# Substitutions in a helical minibinder against the SurA PpiC domain

This site asks a binder to cover exposed nonpolar side chains while accommodating the charged and polar groups that lie between them. The target is the PpiC domain of the chaperone SurA from Colwellia psychrerythraea, and the binder is a 65-residue protein with two helices. All structures are predicted, and all changes in binding reflect a computational model's assessment of those structures, not measurements.

Target sequence: NVEYHLGHILIEFPADASQEDLAAAKTRATKVVELLNDGSDFAKIAITSSGDANALKGGDLGWKNINEMPTLFSELINDKPKDTIVGPIRTGLGYSIVKVLD

Starting binder: MDPEIRRIMIAAVEASKRLMPRLKRRYRASGDPEEKRRILEEMKELKGDYRRAMRELEEDDARKQ

Here is the predicted structure of the unmutated complex.
Amino acid sequence: NVEYHLGHILIEFPADASQEDLAAAKTRATKVVELLNDGSDFAKIAITSSGDANALKGGDLGWKNINEMPTLFSELINDKPKDTIVGPIRTGLGYSIVKVLD
Amino acid sequence: MDPEIRRIMIAAVEASKRLMPRLKRRYRASGDPEEKRRILEEMKELKGDYRRAMRELEEDDARKQ
């Protein structure tokens, strides 16, 4: 029953995305990961870049039990130290970027 | 599965179902071989996204029994 405090950024596909829009989302997600790895503030980037409902809270997803996460996410998050950036992870909604906040 | 995360997975499935017909229409309408190739690649990726999300949801349902 290991819990992690997680931040989440979603680089969302537009509702009627063209193939160009899908490729652009990948480029934006890659750039966000680069900025985060270069020391940019996760919460500020979430506020400006995330399409997720959590964006106004700086991407704060709260404390999550690793055993209640999808396997794709849990395998990447488990045993990672504080401040690890995980992603971009592709889903049908877009690209997810996760930070281990604690 | 965490309930908030499950809602996101369901939303991802619905998004894939909504986007696929649009990509199919553009594929059929395109006369440019390179554009058709790019569309086909994105359609393949969306199918994968859908299958993975459905698998996660099905596994979650099985665990609740």

In the starting model, the binder's first helix lays Ile5 and Met9 against target Pro70, and Ala11 and Ala12 against target Leu93. Its second helix offers Glu42, Glu45 and Asp49 as salt-bridge partners to target Arg90. Every substitution is in the binder, and each variant is compared with the baseline, the best design up to that point.

Variant 1. Alanine in place of Leu46, in the second helix, scores level with the baseline. Both side chains only graze target Arg90, which suggests that the leucine's bulk adds little. Elsewhere, binder Ile5 gains packing on target Lys64 and Met69, while contacts with target Ala17 and Gln19 are lost. Leu46 stays.

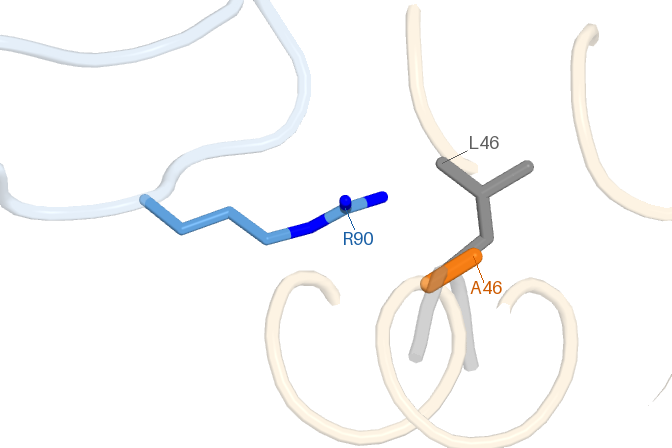
Alanine (orange) in place of binder Leu46 (gray), with target Arg90 in blue. Here and below, any dashes link polar atoms that lie close in one sampled model; only those that persist from model to model count as bonds in the text.

Variant 2. With serine in place of Asp2 and phenylalanine in place of Ser16, the design comes out far behind in the prediction. Asp2, in the N-terminal loop, ordinarily forms a salt bridge with target Lys64 and a backbone hydrogen bond with target Glu68, while first-helix Ser16 just reaches target Gly92. The variant cannot be placed reliably on the target. Either the lost charge or crowding by the ring could be responsible, and neither substitution is kept.

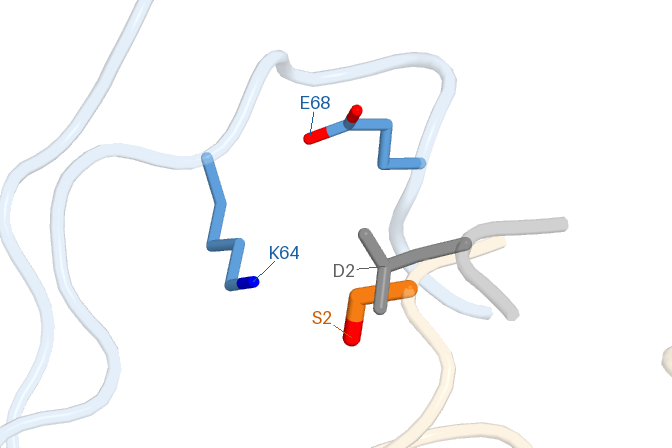
Serine in place of binder Asp2, with target Lys64 and Glu68.

Variant 3. Aspartate in place of Glu56, late in the second helix, scores far below the baseline. The glutamate rests on target Pro70 and hydrogen-bonds to the backbone of target Thr71; with aspartate, the binding arrangement becomes uncertain. The charge is unchanged, so the likely problem is reach, since a side chain one methylene shorter may miss that backbone. Glu56 is retained.

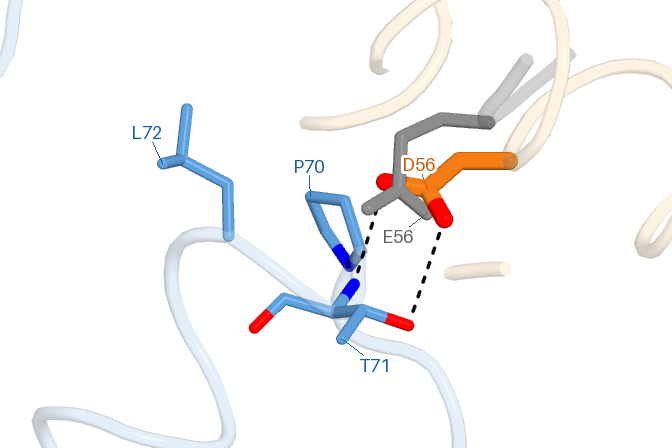
Aspartate in place of binder Glu56, with target Pro70, Thr71 and Leu72.

Variant 4. Methionine in place of Ile8, in the first helix, comes out ahead in the prediction. Isoleucine brushes only target Leu93, whereas methionine also lightly meets target His8 and Asp52. Nearby, binder Glu4 gains a hydrogen bond to target Asn54, and binder Ile5 gains packing on target Met69. The longer, unbranched chain may help this end of the helix settle. This variant becomes the baseline.

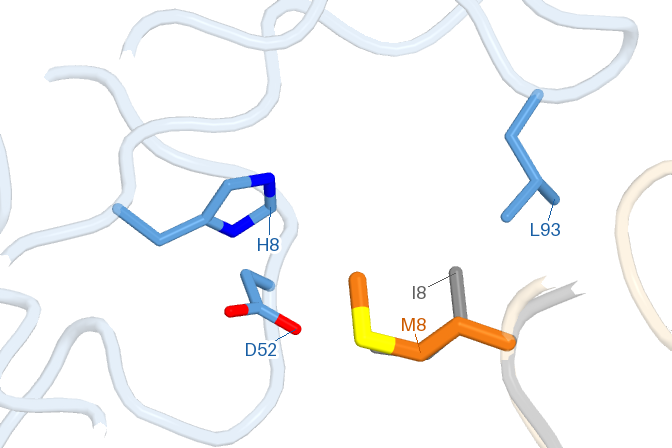
Methionine in place of binder Ile8, with target His8, Asp52 and Leu93.

Variant 5. Methionine in place of Ala11, one turn further along, leaves the prediction essentially unchanged. Either residue lies against target Leu93, so the extra length finds no new partner. A salt bridge appears between binder Arg38 and target Glu20, while binder Met1 loses its packing on target Pro70. The baseline keeps Ala11.

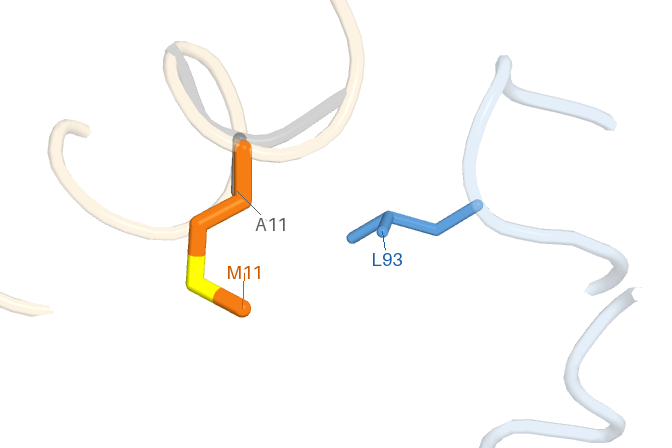
Methionine in place of binder Ala11, with target Leu93.

Variant 6. Combining methionine in place of Ala11 with tyrosine in place of Asp49 gives a design that scores on a par with the baseline. On the second helix, tyrosine gives up the salt bridge to target Arg90 but still lies against target Arg90 and Thr91, and it adds target Leu72. Met11 now only skims target Leu93. Added nonpolar contact may offset the lost charge pair. Neither change is carried forward.

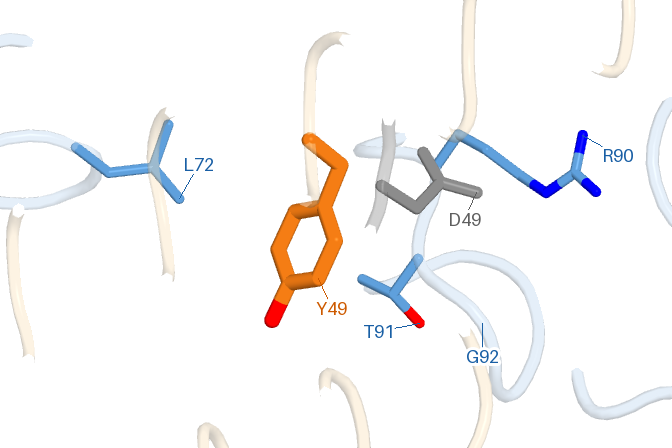
Tyrosine in place of binder Asp49, with target Leu72, Arg90, Thr91 and Gly92.

Variant 7. Arginine in place of both Leu23 and Glu42 scores far below the baseline. The original residues, one on each helix, sit against target Gln19 and Leu22, and Glu42 also pairs with target Arg90. No dependable bound structure emerges for the variant. Burying a charge at position 23 and repelling target Arg90 from position 42 are both plausible costs, but they cannot be separated. Both substitutions are dropped.

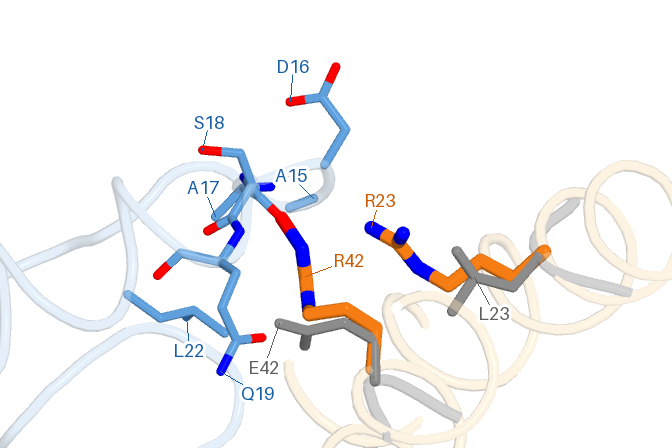
Arginine in place of binder Leu23 and Glu42, with the old binder overlaid on the new pose and target Asp16, Gln19 and Leu22 among the residues drawn.

Variant 8. With valine in place of Ala11, the design comes out behind in the prediction. Valine keeps the contact with target Leu93, but hydrogen bonds from binder Glu4 to target Asn54 and from binder Glu35 to target Gln19 disappear. Because the larger methionine is tolerated, size alone is an unlikely cause. Valine's branching next to the backbone may suit this helical position poorly. Alanine remains.

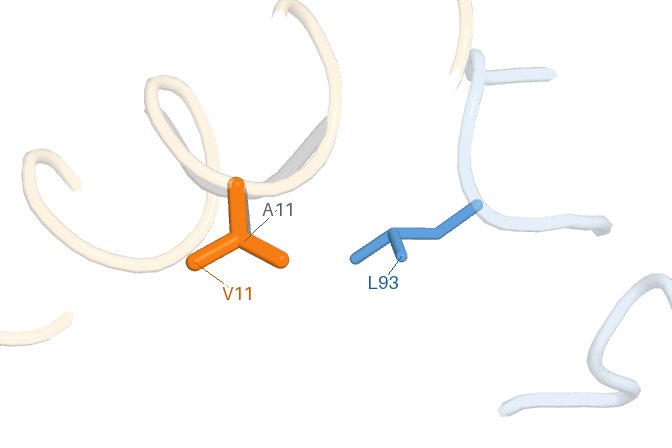
Valine in place of binder Ala11, with target Leu93.

Variant 9. Threonine in place of Met8, together with glutamine in place of Glu42, scores about even with the baseline. Thr8 retains only a faint contact with target Leu93. Gln42 preserves packing on target Gln19 and Leu22 and exchanges the salt bridge to target Arg90 for a hydrogen bond. A negative charge at position 42 thus seems dispensable, although the two substitutions could be masking each other's effects. Neither is adopted.

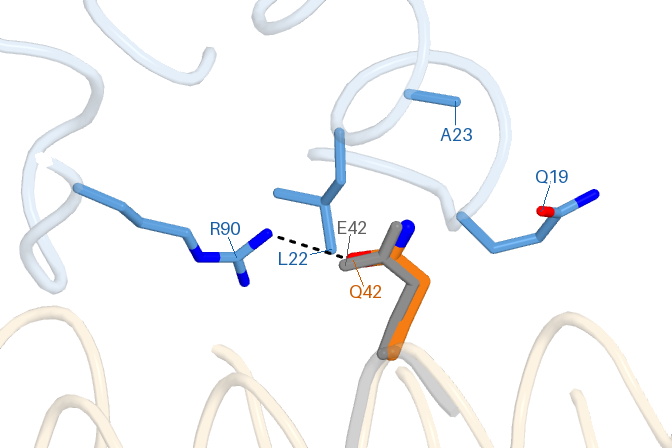
Glutamine in place of binder Glu42, with target Gln19, Leu22, Ala23 and Arg90.

Variant 10. A design with glutamine in place of Glu4 and alanine in place of Leu46 scores below the baseline. Early in the first helix, Glu4 forms a salt bridge with target Lys64 and a hydrogen bond with target Asn54; glutamine only hydrogen-bonds to the lysine. Ala46 remains marginal to target Arg90, and binder Leu23 loses packing on target Leu22. The alanine is neutral in variant 1, but on an earlier baseline, so the decline cannot be assigned to glutamine alone. The pair is discarded.

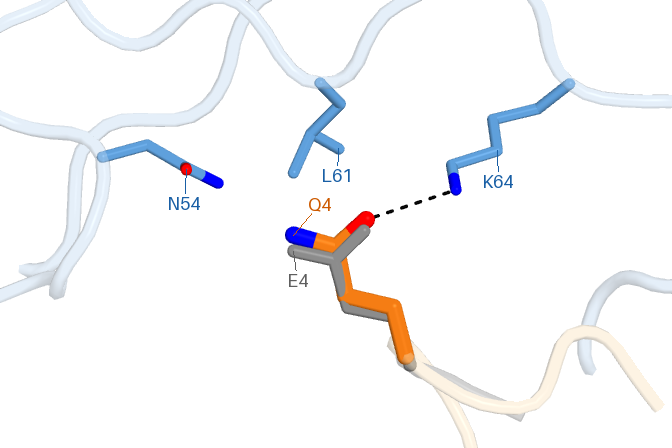
Glutamine in place of binder Glu4, with target Asn54, Leu61 and Lys64.

Variant 11. Tyrosine in place of both Arg25 and Arg26, late in the first helix, makes no clear difference to the prediction. Position 25 has no consistent target contact in either form. Tyr26 stays against target Ser18 but loses the arginine's salt bridge and backbone hydrogen bond to target Asp16. Binder Arg22 picks up a bond to that backbone, perhaps compensating. Both arginines stay.

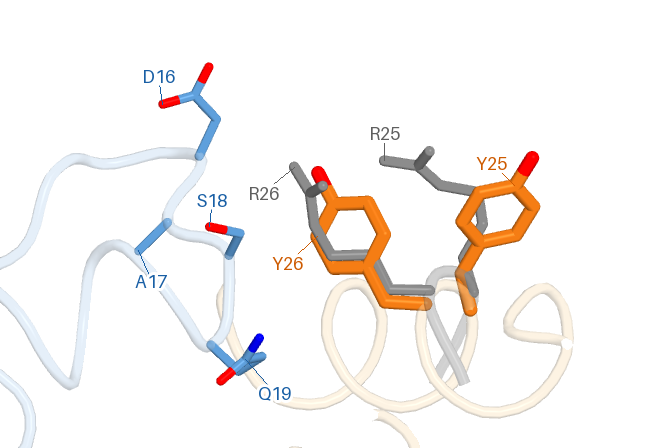
Tyrosine in place of binder Arg25 and Arg26, with target Asp16, Ala17, Ser18 and Gln19.

Variant 12. Phenylalanine in place of Ile5, with asparagine in place of Glu42, scores above the baseline. The ring keeps isoleucine's contacts with target Met69 and Pro70 and extends to target Lys64 and Phe73, while binder Met8 settles against target His8 and Phe73. Asn42 still meets target Leu22 but loses the glutamate's contacts with target Gln19 and Arg90. A fuller nonpolar cluster is a plausible explanation, though this variant does not isolate it. Both substitutions enter the baseline.

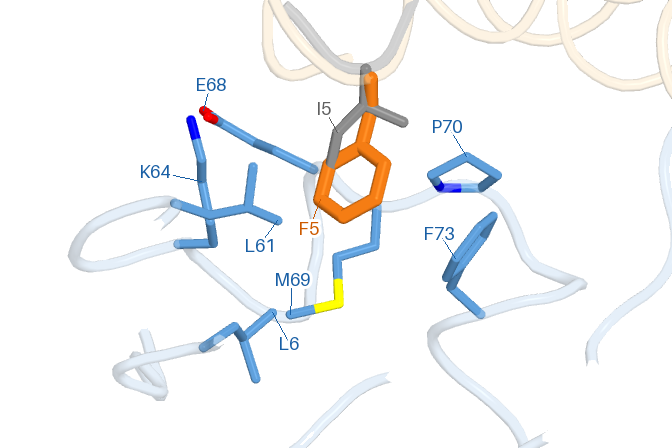
Phenylalanine in place of binder Ile5, with target residues including Lys64, Met69, Pro70 and Phe73.

Variant 13. With glutamine in place of Glu4 and glutamate in place of Arg52, the design comes out neither ahead nor behind. Gln4 hydrogen-bonds to target Lys64, giving up the salt bridge and the contacts with target Asn54 and Leu61. On the second helix, position 52 trades a glancing contact with target Arg90 for one with target Leu72, and may be too peripheral for its charge to matter much. The baseline stands.

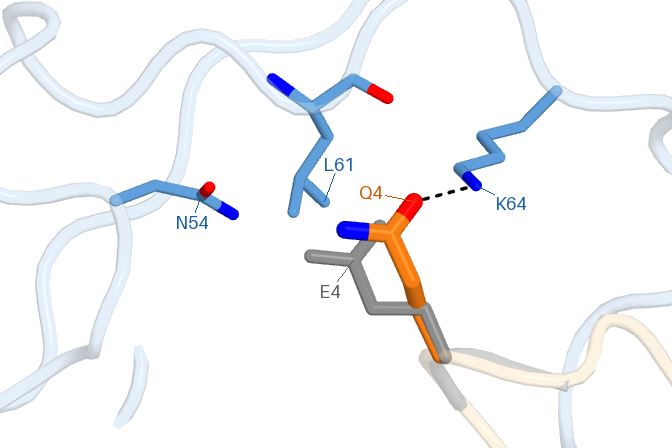
Glutamine in place of binder Glu4, shown with target Asn54, Leu61 and Lys64.

Variant 14. Glutamine in place of Glu4, now with leucine in place of Arg22, comes out ahead in the prediction. Gln4 again keeps only a hydrogen bond to target Lys64. The new leucine, in the first helix, rests against target Asp16 just as the arginine does. These contacts do not explain the gain, and neither substitution is tested alone. Both are carried forward.

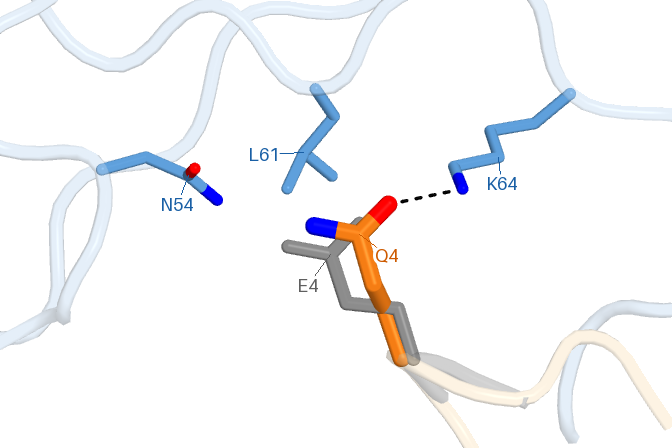
Target Asn54, Leu61 and Lys64, with glutamine in place of binder Glu4.

Variant 15. Isoleucine in place of Phe5, a return to the starting residue, scores far below the baseline. Isoleucine holds on to target Pro70 but loses target Lys64, Met69 and Phe73. Binder Met8 also loses packing on target Phe73, and new hydrogen bonds from the second helix evidently do not compensate. This single change shows that the prediction depends strongly on the ring, probably because it fills out the nonpolar cluster. Phe5 is kept.

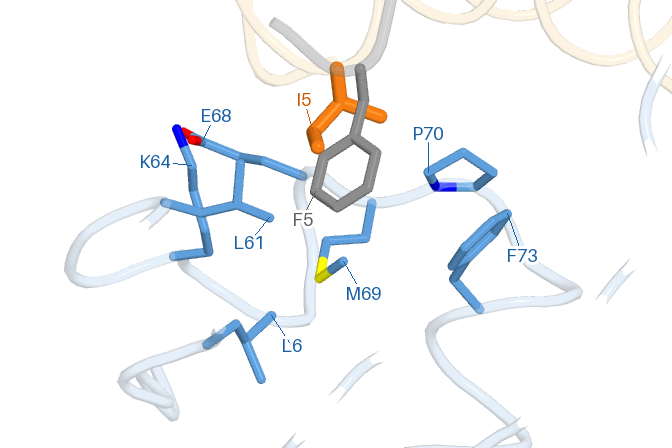
Isoleucine in place of binder Phe5, with target residues including Lys64, Met69, Pro70 and Phe73.

Variant 16. Glutamate in place of Arg52 and arginine in place of the binder's own Lys64 together score level with the baseline. Position 52 again shifts its slight contact from target Arg90 to target Leu72. Position 64, at the end of the second helix, has no stable target partner before or after. Both sites appear to lie outside the main interface, and neither substitution is retained.

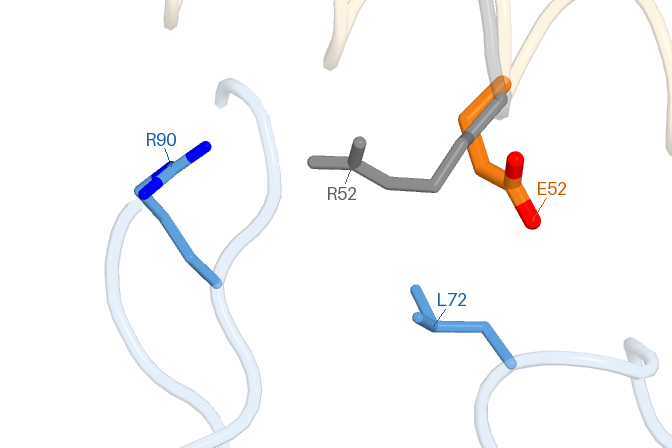
Glutamate in place of binder Arg52, with target Leu72 and Arg90.

The best design overall is variant 14, which differs from the start by binder Gln4, Phe5, Met8, Leu22 and Asn42. It comes out far ahead of the starting design in the prediction, with moderate confidence in its modelled interface.

Final binder: MDPQFRRMMIAAVEASKRLMPLLKRRYRASGDPEEKRRILENMKELKGDYRRAMRELEEDDARKQ

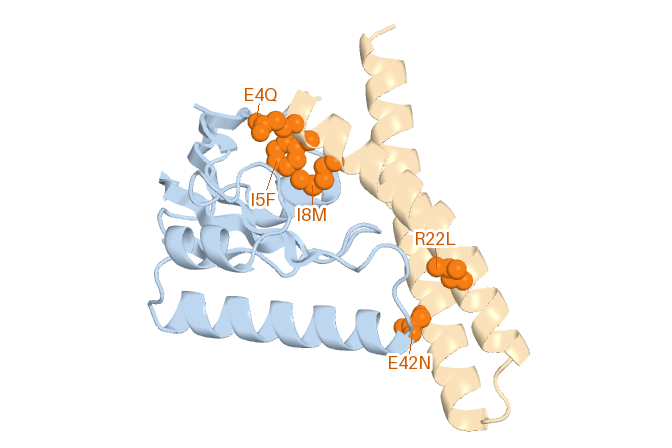
The final complex, with the target in pale blue, the binder in pale orange and the side chains that differ from the start as orange spheres.

The predictions favor a binder whose first helix covers the target's nonpolar surface. An aromatic ring at binder position 5 spans target Met69, Pro70 and Phe73, and flexible methionine is preferred to isoleucine at position 8, beside target His8 and Phe73. Binder alanines 11, 12 and 15 fit against target Leu93, with methionine also tolerated at 11, and binder Leu23 meets target Leu22.

Around this core, the favored design keeps binder Asp2 paired with target Lys64, binder Glu45 and Asp49 paired with target Arg90, and a glutamate at position 56 long enough to reach the backbone of target Thr71 and Leu72. Not every salt bridge appears necessary, since positions 4 and 42 accept neutral amides, and position 49 tyrosine, in suitable combinations. The predictions argue against shortening Glu56, exchanging Phe5 for isoleucine or placing valine at 11. They also disfavor, as pairs, serine at 2 with phenylalanine at 16, arginines at 23 and 42, and glutamine at 4 with alanine at 46.